The target was a manganese catalase family protein from Eubacteriales, or possibly one domain of it. Its site combined a helical surface with neighboring strands and loops, and held both nonpolar and charged side chains.

Target sequence: METSSLLQKLDKTPFPEFETEGVNLTYAREMLDNMGGIVSEMSAVALYFYNHLITHDQQEIAEIFEVISIEEMRHLEVFGELALDLGEDPKLLGVYRHAKYWWSPSYNKYPIRLNALLRNAADGERAAIAKYTRQYESITDKGVRIALERIIEDEKRHLEIFELLYRKYVTPTQS

Starting minibinder, 79 residues: RRRRDFDFDELRALEEAVQNGNFNYSIFPALIQLMQEAVERNQFVDDDDDDGDDDDDDVDQFMEQAQAIMFQLMREFIR

Co-folded model of the target and the binder:
Amino acid sequence: METSSLLQKLDKTPFPEFETEGVNLTYAREMLDNMGGIVSEMSAVALYFYNHLITHDQQEIAEIFEVISIEEMRHLEVFGELALDLGEDPKLLGVYRHAKYWWSPSYNKYPIRLNALLRNAADGERAAIAKYTRQYESITDKGVRIALERIIEDEKRHLEIFELLYRKYVTPTQS
Amino acid sequence: RRRRDFDFDELRALEEAVQNGNFNYSIFPALIQLMQEAVERNQFVDDDDDDGDDDDDDVDQFMEQAQAIMFQLMREFIR
């Protein structure tokens, strides 16, 4: 089975080491929401795992969703470690108005047509990039900023890959 | 209505599969479906003022067990 050249766009270097600067419950709750909120790593893992399964007849697409879903599992672990170090129990909980809610698979839409599922994945990446960039700009903890910077870079690479897949498989005529 | 209709037996079966070295992706959708069913069956009282009879202890226990299995599975895939 041939490995897609698009996967070469991913950063496969080890995650940088990061260390938080002490307890900060405001930052910890932001990290929890990155784990289990509506826009979150758990939402991405679940969606891309589903997309991997339903695209099994399109080998390149299925492989890309598999690899990227595993990268999102790595991001989930990082946000969990940050939440713990910053003072929260790293459960799959989103945070809204100081209340915590269990993550739900219904936070995602699960379109089955190729054009829709690729657009939905790209939109999810754009939402994550916007969310994490706002956090990067407001959070001063250096360890959190190191982790966010790498995660934002990964999400931008995911977005680029999904946009290239859309062009290749959904609008392949005329460049 | 039925606060104790969470399928802990199925959750335990998934846990045993992971512990027996079955790290493939087939466990993931089963676990996701169980989590969805648990959230849907929970009759939310979303205020901090619960009336003292905490009906969502079972959903919290179920979700905590489900996430533990999920994290174990993910750590194996990340390696």

The binder's second helix lay against target residues including F49, W103 and P105, while its third ran from target W102 and K91 to M73 and R74. All structures and outcomes here came from a structural model, so they are plausible predictions that have not been checked by experiment. Each round edited the best design so far, the incumbent, and was compared with it.

## Round 1: M70K and F71M

In the binder's third helix, M70 rested on target M42, and F71 on target L92. With M70K and F71M together, computed binding fell sharply, and both edits were dropped. The model could no longer place the binder reliably. A lysine charge beside nonpolar M42 may have been costly, as may the loss of the aromatic ring, but the two were not tested separately.

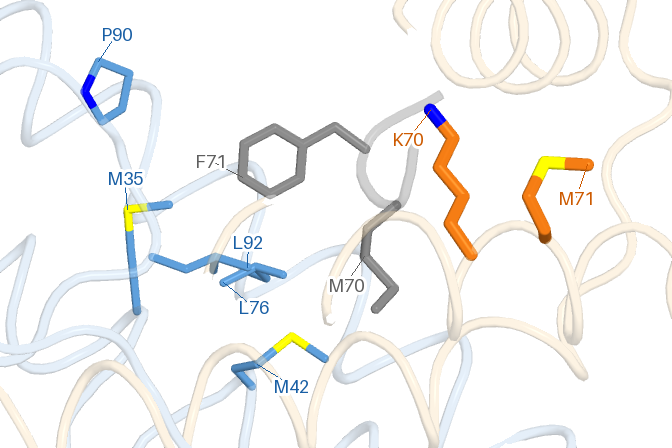
M70K and F71M are laid onto the earlier design's pose, with old side chains in gray, new ones in orange, and target M35, M42, L76, P90 and L92 in blue. Each close-up shows one of several predicted models, with close polar atoms joined by dashes; only those that persist from model to model count as bonds in the text.

## Round 2: F28R

F28R replaced a ring in the second helix that sat against target M42, V45, A46 and F49. The variant ranked far worse and was discarded. No dependable bound structure emerged. All of those neighbors were nonpolar, so arginine probably found little compensation for taking its charge out of water.

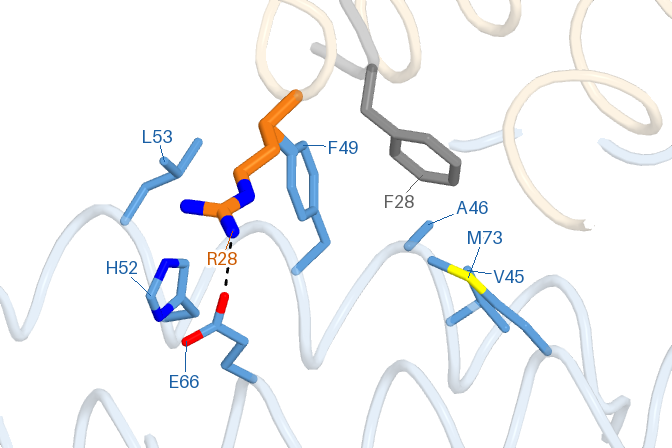
F28R is shown with target residues including V45, A46 and F49.

## Round 3: I78Y

Near the end of the third helix, I78Y changed an isoleucine that touched target M73 and R74. The edit was computed to be unfavorable, so the starting design stayed. Tyrosine lay against R74 and hydrogen-bonded to it, but lost M73. The new bond apparently did not repay the lost nonpolar contact.

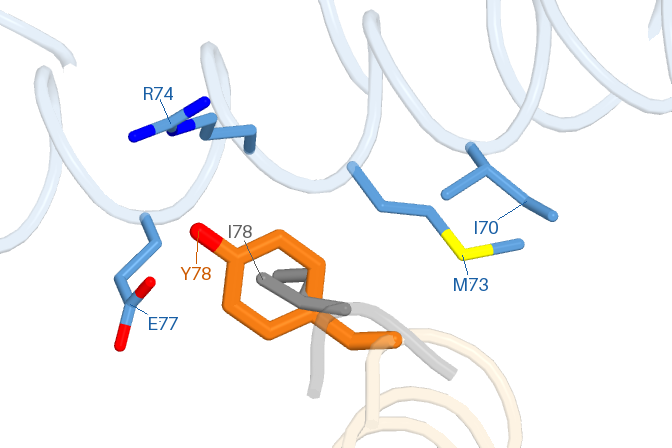
I78Y is shown beside target I70, M73, R74 and E77.

## Round 4: I32L and F77W

Binder I32 contacted target W103 and P105, and binder F77 contacted target M73. Combining I32L with F77W raised computed binding, and this variant became the incumbent.

Both residues kept their old partners, while L32 also reached target A46 and W77 reached target F49. Elsewhere, binder R75 gained a salt bridge to target E77. Leucine's different branching and tryptophan's larger ring may have covered the nonpolar surface more fully, though neither edit could be credited alone.

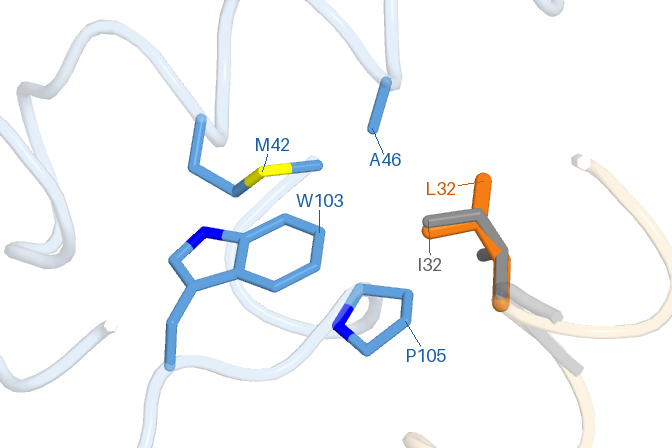
I32L is shown among target M42, A46, W103 and P105.

## Round 5: P29A

P29A removed a proline in the second helix that leaned on target F49. The design ranked better, and the edit was carried forward.

Alanine still touched F49, and binder L32 now did too, while binder W77 lost that contact and the R75 salt bridge disappeared. Proline lacks a backbone amide hydrogen and restricts local geometry, so alanine may have let the helix settle more comfortably against the target.

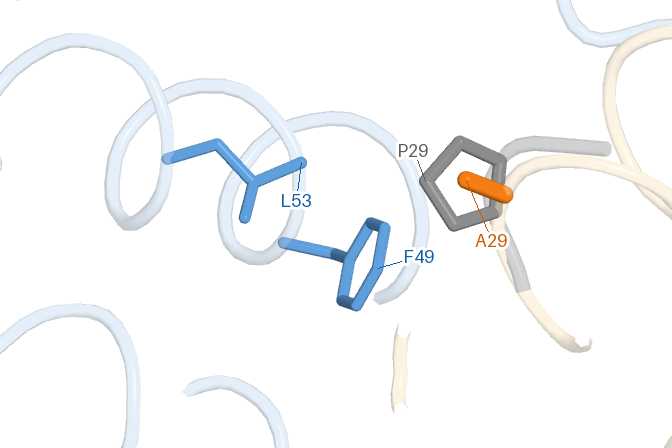
P29A is shown next to target F49 and L53.

## Round 6: L32N

By now binder L32 was nestled among target A46, F49, W103 and P105. L32N was predicted to diminish binding greatly, and leucine was retained. The variant had no trustworthy docked arrangement. Asparagine is close to leucine in size, which suggested polarity as the problem: its amide needs hydrogen-bond partners that this patch would hardly supply.

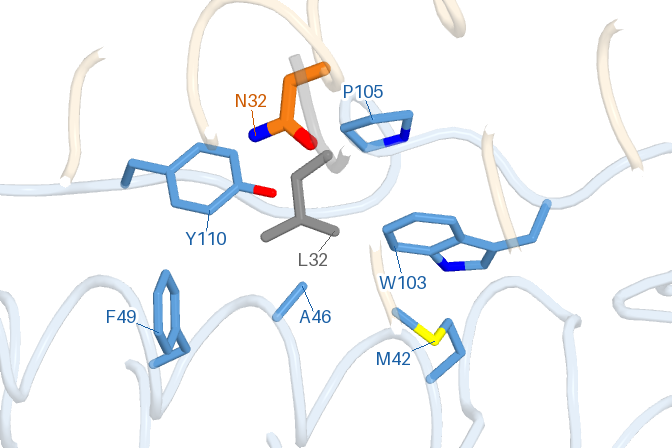
L32N is shown with target residues including A46, F49, W103 and P105.

## Round 7: Q36N and R75Y

Q36N shortened a side chain resting on target P105, and R75Y replaced one that only grazed target E77. Computed binding went down steeply, and neither edit was kept.

N36 held on to P105 and added a hydrogen bond to target S104, while Y75 remained marginal to E77. Binder Y25 lost its packing against target E66. These modest shifts did not explain so large a drop.

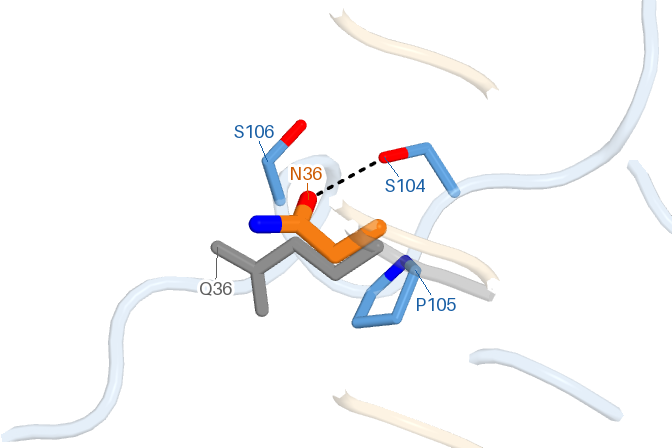
Q36N is shown beside target S104, P105 and S106.

## Round 8: N24D

N24D put a negative charge on a binder loop residue that had no lasting contact with the target. The ranking was essentially unchanged, and the incumbent stood. Aspartate made no lasting contact either, which probably explained the indifference.

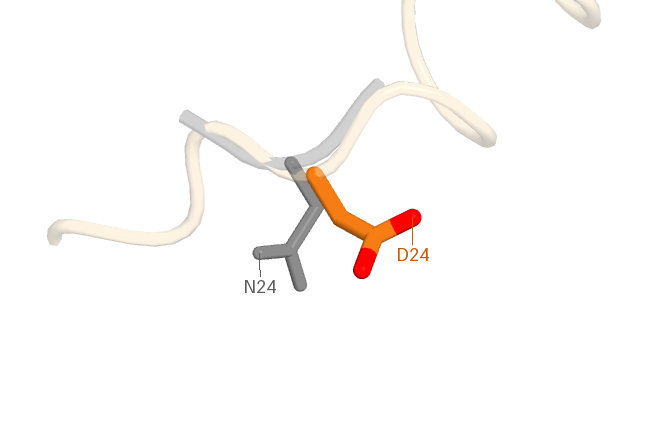
N24D is shown with no target residue near enough to be drawn.

## Round 9: M70A and I78M

Binder M70 lay against target M42, while binder I78 touched target M73 and R74 and made a backbone hydrogen bond to R74. Together, M70A and I78M were predicted to boost binding, and both entered the incumbent.

A70 had no persistent target contact, and M78 kept M73 and R74 without the hydrogen bond. Binder F28 picked up target M42, and binder Q67 picked up target W102. Trimming position 70 may have made room for F28, or flexible methionine may have suited position 78 better. The pairing left their shares unknown.

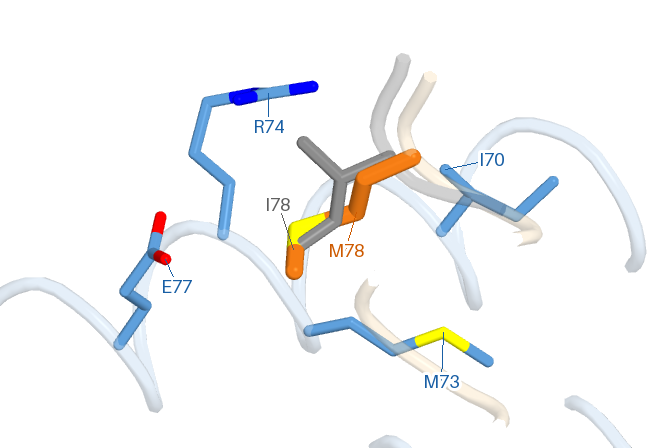
I78M is shown with target I70, M73, R74 and E77.

## Round 10: R75K

R75K exchanged one positive side chain for another at a binder position that now had no stable partner on the target. Computed binding stayed about level, so arginine remained. Lysine found no partner either, suggesting that this position contributed little at this stage.

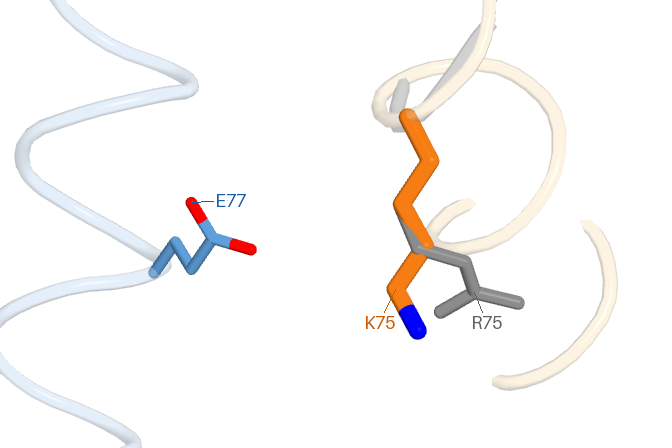
R75K is shown near target E77.

## Round 11: M74F

Binder M74 fitted against target M42, M73 and L76. With M74F, the design ranked about the same, and the edit was not adopted.

The ring kept those neighbors and added target V45. Binder F71 reached target L76, while binder Q67 gained a hydrogen bond to the backbone of target P90 and lost target W102. The patch seemed to accept a larger nonpolar group without rewarding the extra contacts.

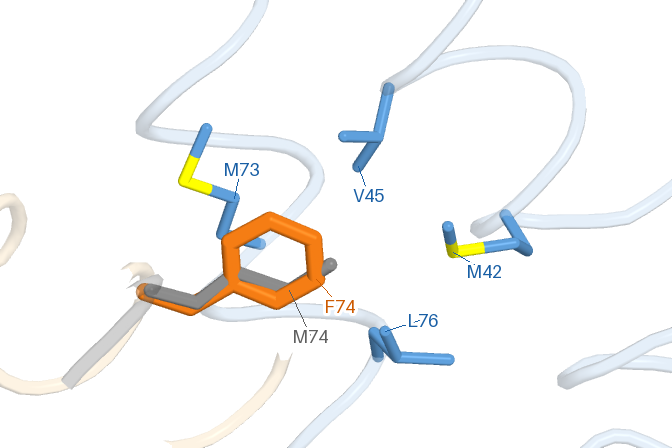
M74F is shown among target M42, V45, M73 and L76.

## Round 12: Y25K and E64L

Binder Y25 lay against target F49, H52 and E66, with a hydrogen bond to E66. Binder E64 touched target K91 and W102, with a salt bridge to K91. The combination of Y25K and E64L was computed to be roughly neutral and was set aside.

K25 kept F49 and H52, hydrogen-bonded to H52 and formed a salt bridge with E66. L64 kept both neighbors but gave up the charge pair. Binder Q67 again traded W102 for the P90 backbone, and binder L32 lost F49. Gains and losses may have canceled, or all may have been small.

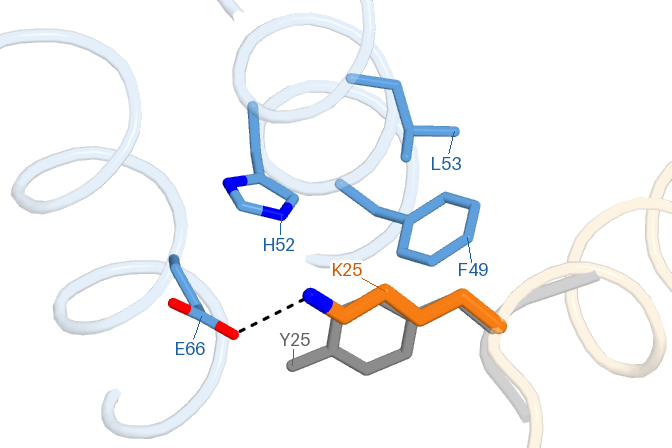
Y25K is shown with target F49, H52, L53 and E66.

## Round 13: Y25K and D47A

Y25K again replaced the tyrosine beside target F49, H52 and E66, this time with D47A at a binder loop position that did not engage the target. Computed binding hardly moved, leaving the incumbent in place.

K25 made the same contacts as before, A47 stayed unengaged, and binder Q67 lost target W102. With binder E64 intact and still no gain, it seemed less likely that E64L had masked a benefit from lysine.

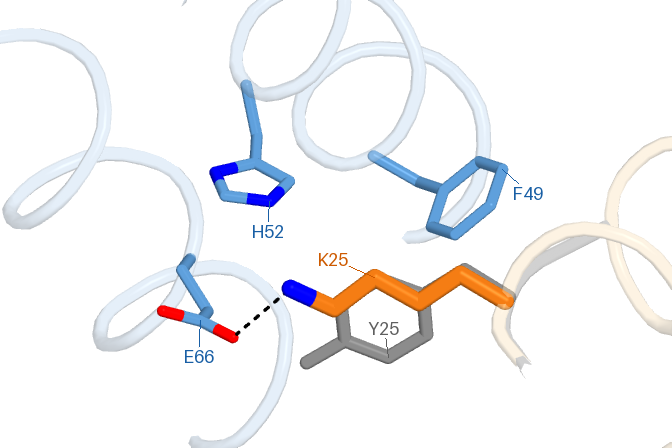
Y25K is shown beside target F49, H52 and E66.

## Round 14: Y25K and M74F

Y25K and M74F changed both the tyrosine facing target F49, H52 and E66 and the methionine facing target M42, M73 and L76. The pair ranked on a par with the incumbent and was not kept.

K25 repeated its polar interactions, and F74 again added target V45. Binder F71 reached target M35 and L76, while binder Q67 swapped W102 for the P90 backbone. The edits appeared compatible, with no sign that they reinforced each other.

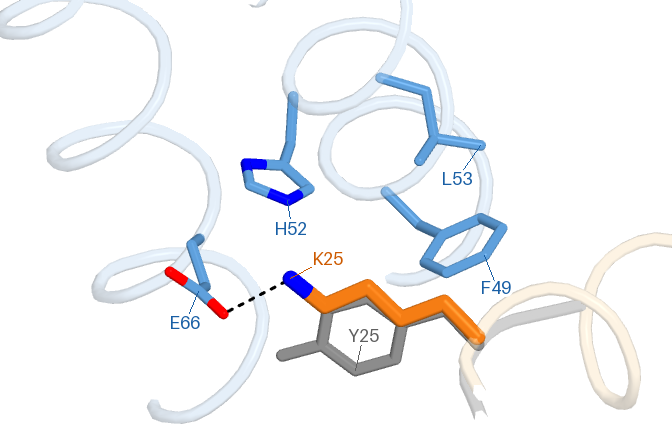
Y25K is shown facing target F49, H52, L53 and E66.

## Round 15: V39Y and M78R

Binder V39, in the second helix, touched target S104, and binder M78 touched target M73 and R74. V39Y with M78R was computed to be strongly unfavorable, and both were rejected.

Y39 added target W102. R78 added target I70 and a salt bridge to target E77, but brought its positive charge close to target R74. Binder Y25 shifted its packing from target E66 to L53, and binder Q67 lost W102. Charge repulsion was a plausible cause, as was crowding by the bulky tyrosine.

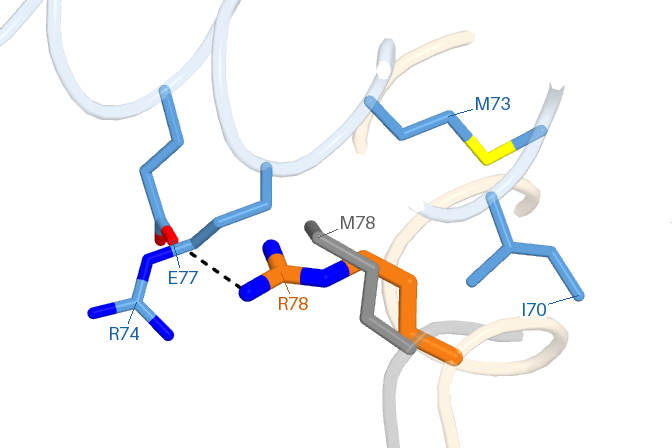
M78R is shown with target I70, M73, R74 and E77.

## Round 16: M74Y

M74Y placed tyrosine where the binder's methionine met target M42, M73 and L76. This design ranked far worse, so methionine stayed. The model found no convincing way to seat the binder. Since phenylalanine had been tolerated here, the hydroxyl was the likely cause, either buried without a partner or too long for the space.

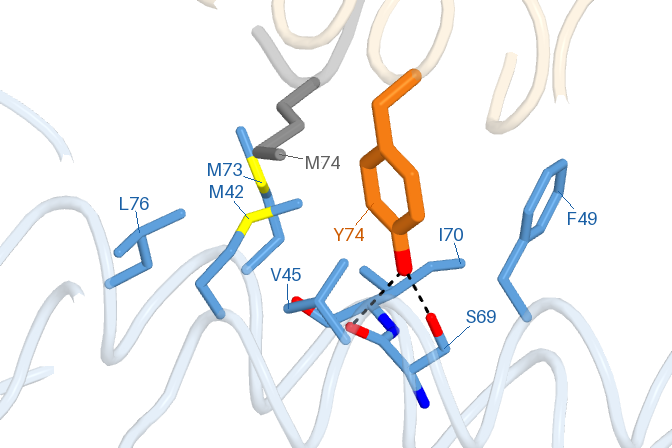
M74Y is shown among target residues including M42, V45, M73 and L76.

## Round 17: Y25K

On its own, Y25K replaced the tyrosine that contacted target F49 and H52 and hydrogen-bonded to target E66. Predicted binding was about the same, and the incumbent was retained.

Lysine again lay along F49 and H52, with a hydrogen bond to H52 and a salt bridge to E66, while binder Q67 lost target W102. Its hydrocarbon stem and charged tip apparently did much the same job as tyrosine's ring and hydroxyl.

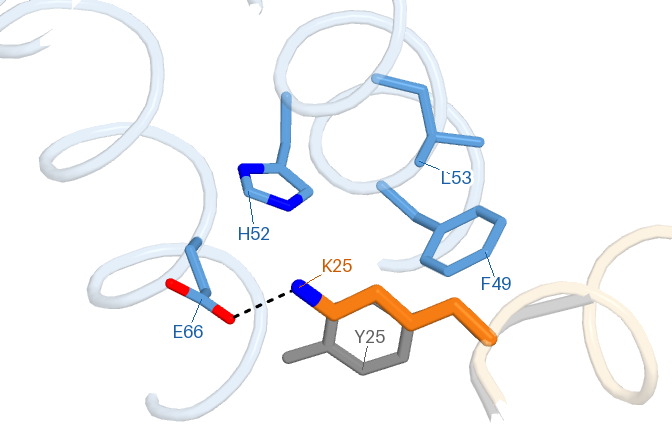
Y25K is shown near target F49, H52, L53 and E66.

## What the predictions favored

The best design overall came from round 9 and carried P29A, I32L, M70A, F77W and I78M. It ranked far better than the start, and its interface was modelled with confidence.

Final sequence: RRRRDFDFDELRALEEAVQNGNFNYSIFAALLQLMQEAVERNQFVDDDDDDGDDDDDDVDQFMEQAQAIAFQLMREWMR

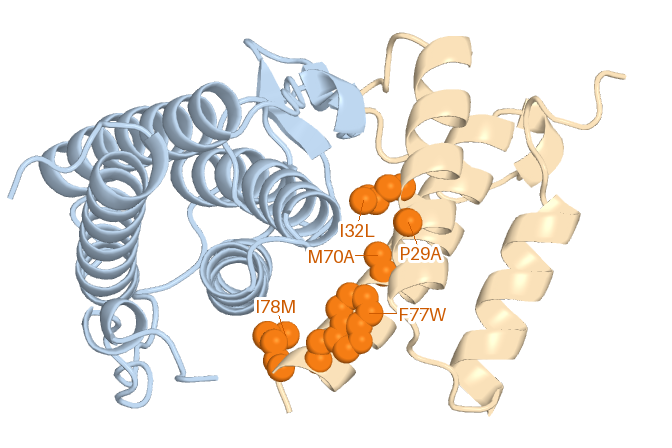
The whole final complex is shown with the target in pale blue, the binder in pale orange, and side chains that differ from the start as orange spheres.

The predictions favored a nonpolar center, with binder F28 and L32 covering the surface around target M42, A46, F49 and W103, and methionine or phenylalanine at position 74 against target M42, M73 and L76. Alanine was preferred to proline at 29. Tryptophan at 77 and methionine at 78, both on target M73, belonged to favorable pairs of edits, as did leucine at 32 and alanine at 70.

Around that center, binder F71 and Q67 met target L92, and binder E64 paired with target K91. Binder D60, M63 and the binder's own loop residue V45 gathered around target W102, although these contacts were not tested individually. Position 25 accepted tyrosine or lysine, each able to lie along target F49 and offer a polar tip to target E66.

The clearest things to avoid were charged or polar groups at binder positions 28, 32 and 74, and tyrosine at 78. Lysine at 70 and arginine at 78 were also suspect, though each was tried only alongside another edit, and Q36N with R75Y was disfavored as a pair. Extra hydrogen bonds and salt bridges did not reliably raise computed binding, and every gain came from adjusting nonpolar side chains.